The target is a YCII-related domain-containing protein from a Nitrososphaeria archaeon, possibly just one domain of it.

Target sequence: MGMEQHYYVVILEPVGDQSEAAKHRAEHLAYLEEQKRRGKLLLGGRFTDGSGGMYILLVSDRTEAEEIANKDPYCRLGFRAPKIKEWERTF

Starting antibody Fv, numbered sequentially along each chain: VH: EVQLEESGPELVRPGTSVKISCKASGYTSDTLKIGWVKQRPGHGFEWIGDIYVGYGSATNNEKFRGKAILTADTSSSTAYMQLSSLTSEDSAVYFCARRNLIILGFDYWGQGTSVTVSS VL: DIVLTQAAFSNPVTLGASASISCRSSKSLVANNGVNLLYWYLQKPGQSPQLLIYQASNRASGAPDRFSGSGSGTDFTLRISRVEAEDVGVYYCAQNTERPDTFGGGTKLEIK

Predicted structure:
């Protein structure tokens, strides 16, 4: 039983003071690793200029992408705001 | 590239504890993740757990709950594993290995630490 | 726990011949994105394990190109073309699809 899946780019934009976010980085990494093991996160990482990060999801629809992004500890605790765009992979 | 140096062999008595170390050097980052694996003849390899060294955050195999405690020292990039209430079943070679977060496999391995539990 | 099954010994091979090593999983190893979280490690005599193949079919950095992996779901194969003396050792499959990580029992490569 296969489900059609779609790509979503999630950009995690910093919200306010980031000084407390560092205390939660291990939770954030563990969350992303689990999504990667499940095959729902394809790529993820930090921008080298310190302006946040991004990941690419492969999931069934936008609702699922939003659920994953909002459950990210960084987003759930208010340190990042997820900006989500559906993306058509060409390469 | 990363190099992992484990502490030396241990000869210990039943009922005691031992703590072995795994020091990472070379190119490392705050996402460094070290796994621990037990090897015994006739039992193959058993995964004990992983730890994010920069944060001291561990995930353990439930089979080793109460037996193995994973900790880390972020300033020295060193992972530790403490084995408690030692029995002959704990005699093994213990490897540390880096879990590569891109491929999710163990791509660099320490040399192994032999633990022998004897009366 | 996912059980990975390997035969303890390969068929003995002559130098320069091909060898195949099988790994069977008790449960599918395929993730949502179609990737099989199956890994092959070689432990040469007296040495630590080294990663040869990741995610079923990708050669790890430093692995000779005569090593290849194939398979999907529950059945996986490591193939060694043109076996060399330094290929002697025990080959283990391992999975990271479900915790705990588990390893096969290992297959010893023998050269006749």

The site centers on a helical stretch of the target bearing Arg25, Leu29, Glu33, Lys36 and Arg37, with nearby loop and strand residues such as Gly39, Lys40 and Arg46. All structures and binding changes here are computed, and none is confirmed by measurement. Each trial is compared with the baseline, the best design so far.

What happens when heavy Leu104, in CDR-H3, becomes Glu?

Prediction: The replacement is computed to be strongly unfavorable. Leucine rests against target Lys36 and Arg37, whereas glutamate yields no reliable pose. Those positive residues may need a nonpolar partner for their long stems more than an opposite charge.

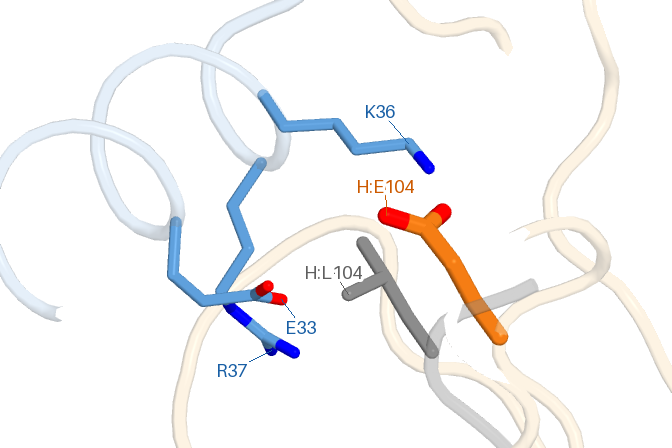
Heavy Leu104 to Glu, with the old side chain gray, the new one orange, and target Glu33, Lys36 and Arg37 blue. These views use one predicted model apiece and draw its polar contacts as dashes; only those that persist from model to model count as bonds in the text.

What does light Asn96 to Phe do in CDR-L3?

Prediction: The modelled interface improves, and this becomes the baseline. Asparagine only grazes target Arg37, while phenylalanine hydrogen-bonds to it through the backbone. Salt bridges form from light Asp101 to target Arg37 and from light Arg99 to target Glu33, although heavy Arg99 now sits near the like-charged Arg37. The larger residue may reseat the loop.

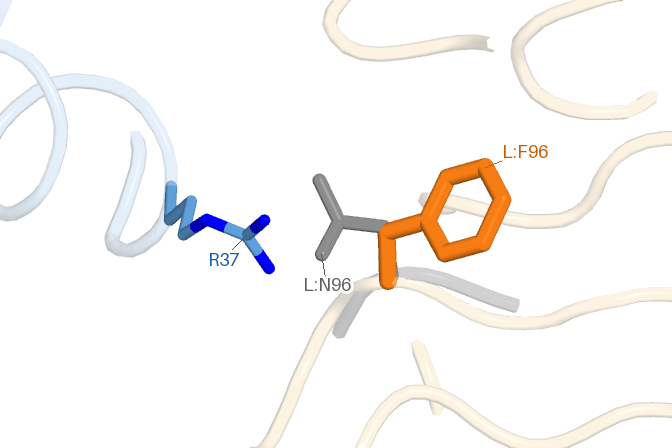
Light Asn96 to Phe, with target Arg37.

How does heavy Asp30 to Tyr fare in CDR-H1?

Prediction: It is expected to hurt badly. Aspartate forms salt bridges with target Arg25 and Arg46. Tyrosine touches both, but being neutral it cannot balance their charge.

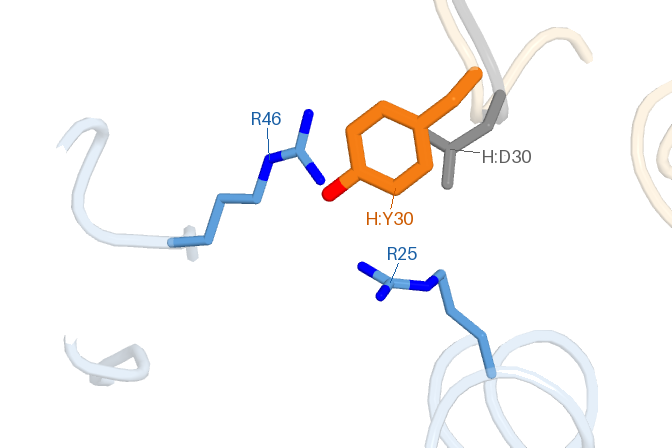
Heavy Asp30 to Tyr, with target Arg25 and Arg46.

What about heavy Leu104 to Phe?

Prediction: The modelled interaction gets weaker. The ring keeps leucine's contacts with target Lys36 and Arg37 and adds Glu33. The contacts show no obvious loss, so shape may be the problem.

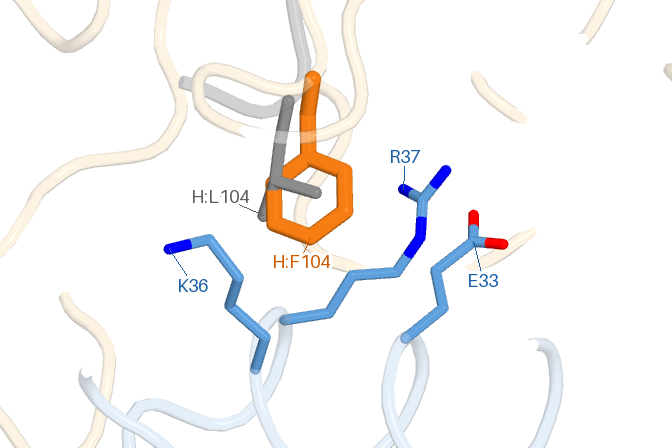
Heavy Leu104 to Phe, with target Glu33, Lys36 and Arg37.

What follows from heavy Thr31 to Phe in CDR-H1?

Prediction: The modelled interface deteriorates sharply. Threonine lies against target Leu29, and phenylalanine reaches Arg46 as well. However, heavy Asp30 loses its salt bridge to target Arg25, and heavy Tyr55 shifts from target Ala26 to Leu29. The bulk probably displaces well-placed neighbors.

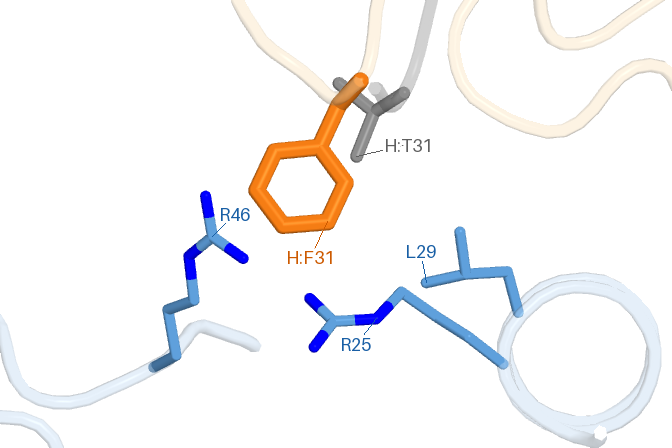
Heavy Thr31 to Phe, with target Arg25, Leu29 and Arg46.

What is the effect of heavy Tyr52 to Phe in CDR-H2?

Prediction: This is computed to be favorable and joins the baseline. Removing the hydroxyl costs a hydrogen bond to target Glu33, but the ring stays on Leu29 and gains Ala30. A fully nonpolar ring seems to suit this patch of helix.

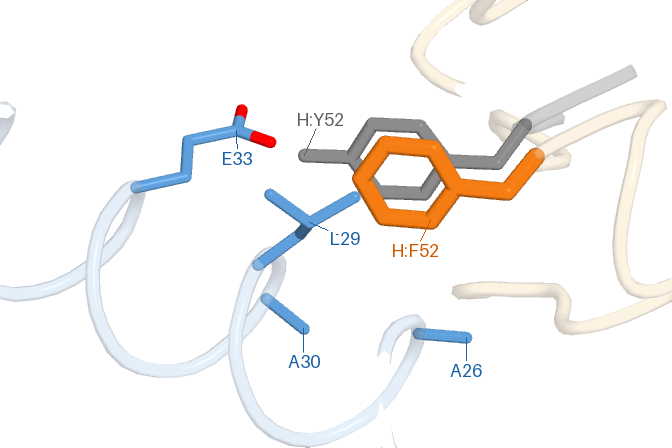
Heavy Tyr52 to Phe, with target Leu29, Ala30 and Glu33.

What if heavy Lys33, in CDR-H1, becomes Pro?

Prediction: The modelled interaction gets much weaker. Lysine's salt bridge to target Glu33 disappears, and proline makes no lasting contact. Heavy Asp30 also lets go of target Arg25, and heavy Phe52 of target Ala30, suggesting that proline's constrained backbone disturbs its surroundings.

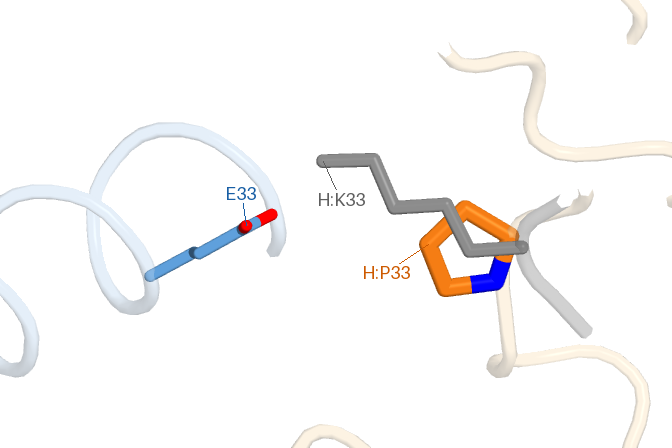
Heavy Lys33 to Pro, with target Glu33.

How does heavy Arg99 to Trp play out in CDR-H3?

Prediction: It is expected to help, and the baseline takes it up. Arginine places a positive charge near target Arg37. Tryptophan instead lies against Arg37 and Glu33 and hydrogen-bonds to the latter. Heavy Leu101 gains contacts with target Glu33 and Lys36, and heavy Asp50 no longer crowds the like-charged Glu33. Those gains apparently outweigh heavy Lys33 approaching target Arg37 and light Arg99 losing a salt bridge to target Glu34.

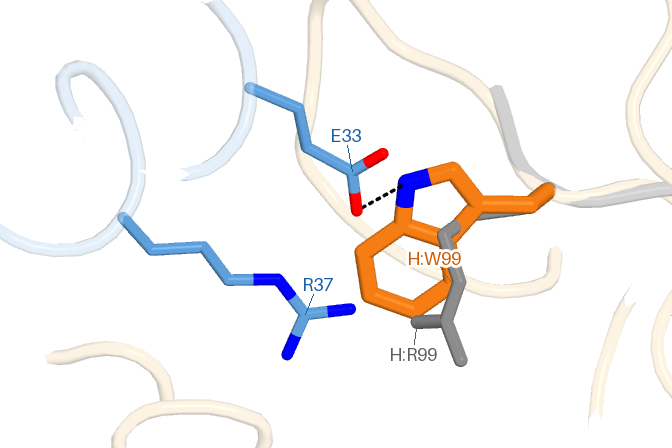
Heavy Arg99 to Trp, with target Glu33 and Arg37.

What does light Asn32 to Gln do in CDR-L1?

Prediction: The modelled interface is essentially unchanged, so Asn stays. Asparagine hydrogen-bonds to target Gln5 and the backbones of Arg38, Gly39 and Leu58. The longer amide loses the Gly39 bond but remains bonded to the others, and still touches target Gly39 and Lys40.

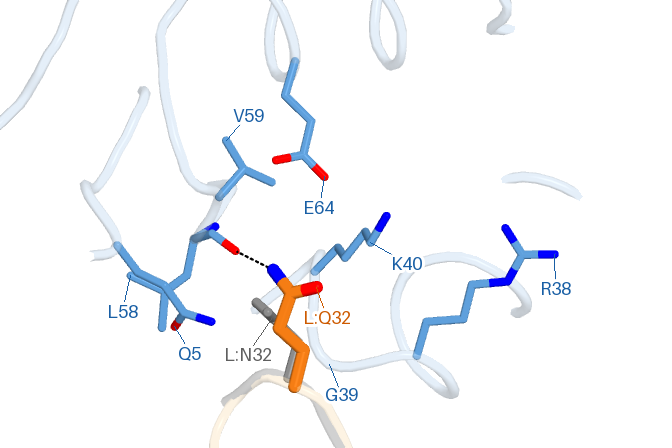
Light Asn32 to Gln, with target Gln5, Arg38, Gly39, Lys40 and Leu58.

What about heavy Leu101 to Trp in CDR-H3?

Prediction: The replacement is computed to be unfavorable. Both residues touch target Glu33, but leucine's backbone hydrogen bond to Lys36 is lost. Heavy Trp99 also loses its hold on target Glu33, so the two large rings may compete for room.

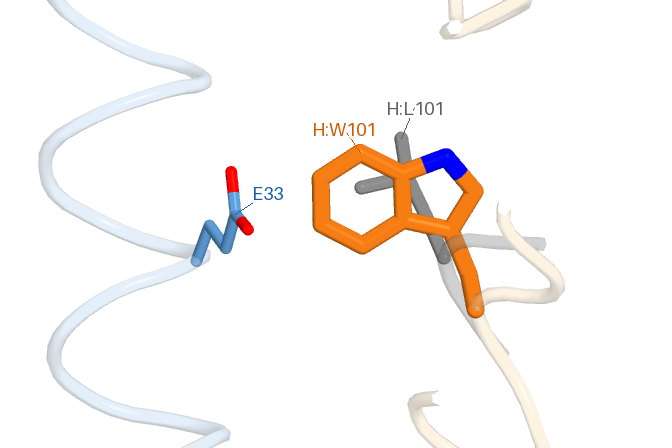
Heavy Leu101 to Trp, with target Glu33.

What happens with heavy Gly54 to Ser in CDR-H2?

Prediction: The change is computed to be neutral, and Gly remains. Neither residue touches the target consistently, which probably leaves the added hydroxyl little to do.

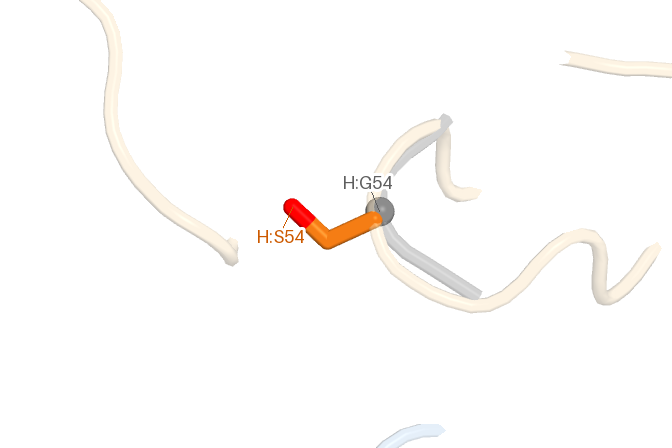
Heavy Gly54 to Ser, with no target residue close enough to draw.

How does heavy Phe52 to Asp fare?

Prediction: The modelled interface deteriorates greatly. The ring's contacts with target Leu29 and Ala30 give way to a glancing touch on Ala26. A short, charged side chain likely leaves this nonpolar patch uncovered.

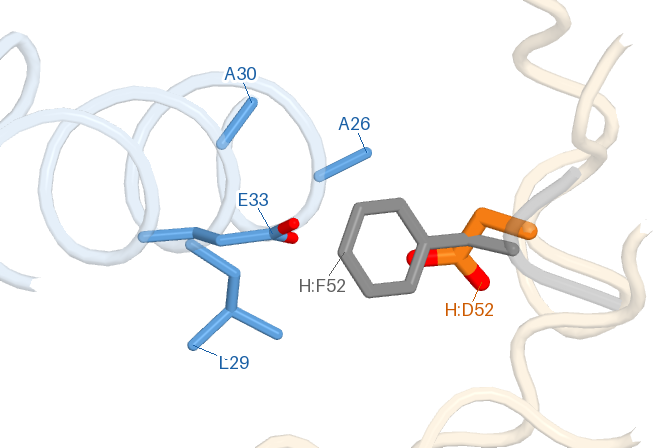
Heavy Phe52 to Asp, with target Ala26, Leu29 and Ala30.

What if light Asn32 becomes Glu?

Prediction: The modelled interaction holds about level, and Asn is kept. Glutamate gains a salt bridge to target Lys40, but sits near the negative Glu64 and loses the bonds to Gly39 and Leu58. These effects may cancel, while its backbone still bonds to target Gln5 and Arg38.

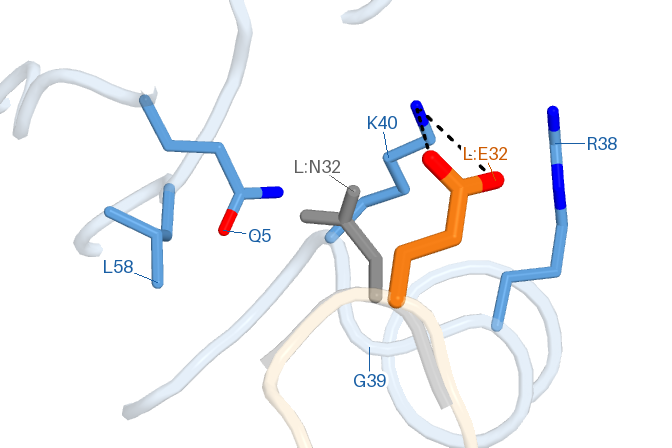
Light Asn32 to Glu, with target Gln5, Arg38, Gly39, Lys40 and Leu58.

What follows from heavy Leu104 to Tyr?

Prediction: This is expected to hurt a great deal. Like phenylalanine, tyrosine adds target Glu33 to leucine's contacts with Lys36 and Arg37. Here heavy Trp99 loses target Glu33, and heavy Phe52 loses target Ala30. The position seems to need leucine's branched, nonpolar shape.

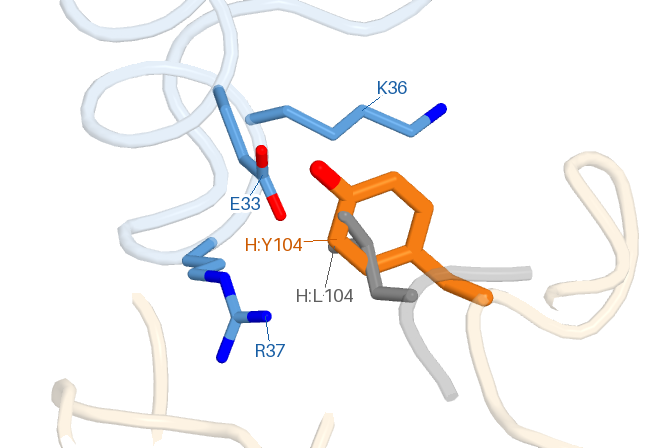
Heavy Leu104 to Tyr, with target Glu33, Lys36 and Arg37.

What does heavy Asp30 to Tyr do on the current baseline?

Prediction: The modelled interaction gets weaker, though by less than before. Both salt bridges vanish again, and the ring touches target Arg46 but not Arg25. In either setting, the negative charge appears to matter.

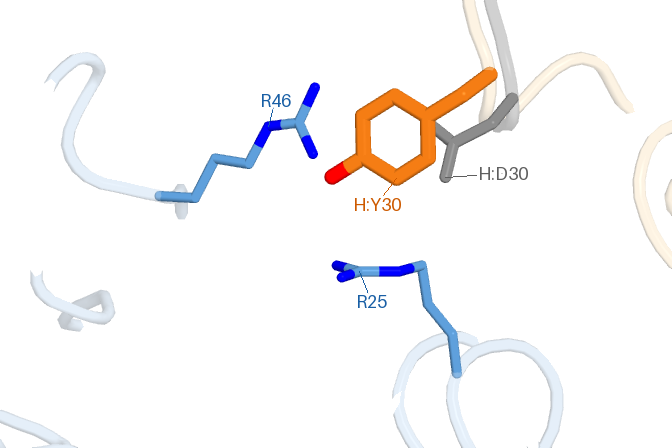
Heavy Asp30 to Tyr, with target Arg25 and Arg46.

What is the effect of light Phe96 to Met?

Prediction: Little change is expected, and Phe stays. Methionine keeps the backbone hydrogen bond to target Arg37, so a ring seems unnecessary for that contact.

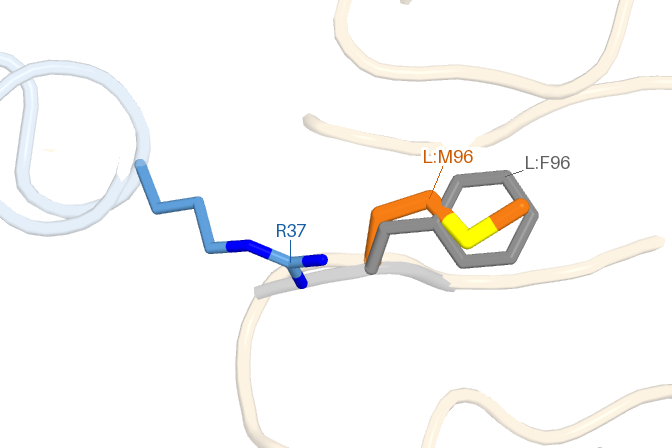
Light Phe96 to Met, with target Arg37.

And light Phe96 to Tyr?

Prediction: This is computed to be about even, leaving Phe in place. The backbone bond to target Arg37 persists, and the hydroxyl adds no contact. Several large, uncharged residues apparently support the same arrangement.

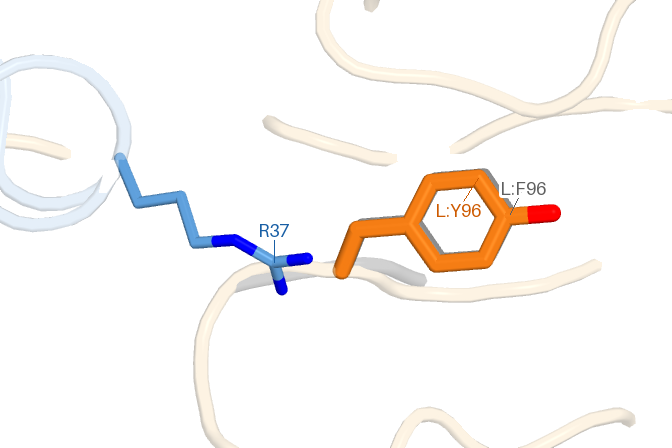
Light Phe96 to Tyr, with target Arg37.

What happens when heavy Leu101 becomes Val?

Prediction: The replacement is computed to be highly unfavorable. Valine keeps the backbone bond to target Lys36 but no longer reaches Glu33. Heavy Ile102 loses its own backbone bond to that lysine, and heavy Asp30 rests less closely against target Arg25. With both a smaller and a larger residue faring worse, leucine's size probably matters.

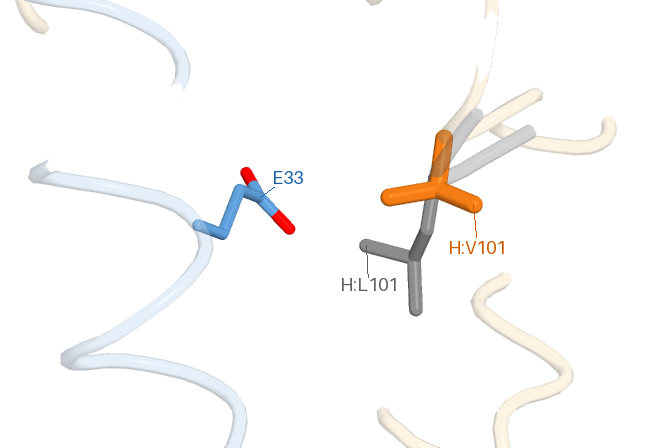
Heavy Leu101 to Val, with target Glu33.

The best design overall carries light Asn96 to Phe, heavy Tyr52 to Phe and heavy Arg99 to Trp. Its modelled interface is confident and much improved over the start.

Final sequence: VH: EVQLEESGPELVRPGTSVKISCKASGYTSDTLKIGWVKQRPGHGFEWIGDIFVGYGSATNNEKFRGKAILTADTSSSTAYMQLSSLTSEDSAVYFCARWNLIILGFDYWGQGTSVTVSS VL: DIVLTQAAFSNPVTLGASASISCRSSKSLVANNGVNLLYWYLQKPGQSPQLLIYQASNRASGAPDRFSGSGSGTDFTLRISRVEAEDVGVYYCAQFTERPDTFGGGTKLEIK

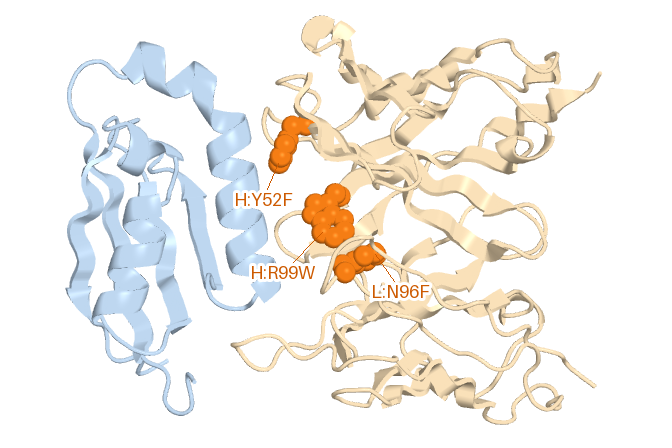
The final complex, with the target pale blue, the binder pale orange, and side chains that differ from the start as orange spheres.

For this target, the predictions favor charge pairing at specific points: Asp at heavy 30 for target Arg25 and Arg46, and Lys at heavy 33 for target Glu33. Along the helix they favor fitted, largely nonpolar side chains: Phe at heavy 52 over target Leu29 and Ala30, Trp at heavy 99 against target Glu33 and Arg37, and Leu at heavy 101 and 104 along target Glu33, Lys36 and Arg37.

The light chain is more forgiving. Phe, Met or Tyr at light 96 supports the backbone bond to target Arg37, and Asn, Gln or Glu at light 32 serves the loop around target Gly39 and Lys40. The predictions argue against aromatic rings at heavy 30, 31, 101 and 104, acids at heavy 52 and 104, Pro at heavy 33, and a shorter side chain at heavy 101. An added contact tends not to pay when it displaces a neighbor's salt bridge or hydrogen bond.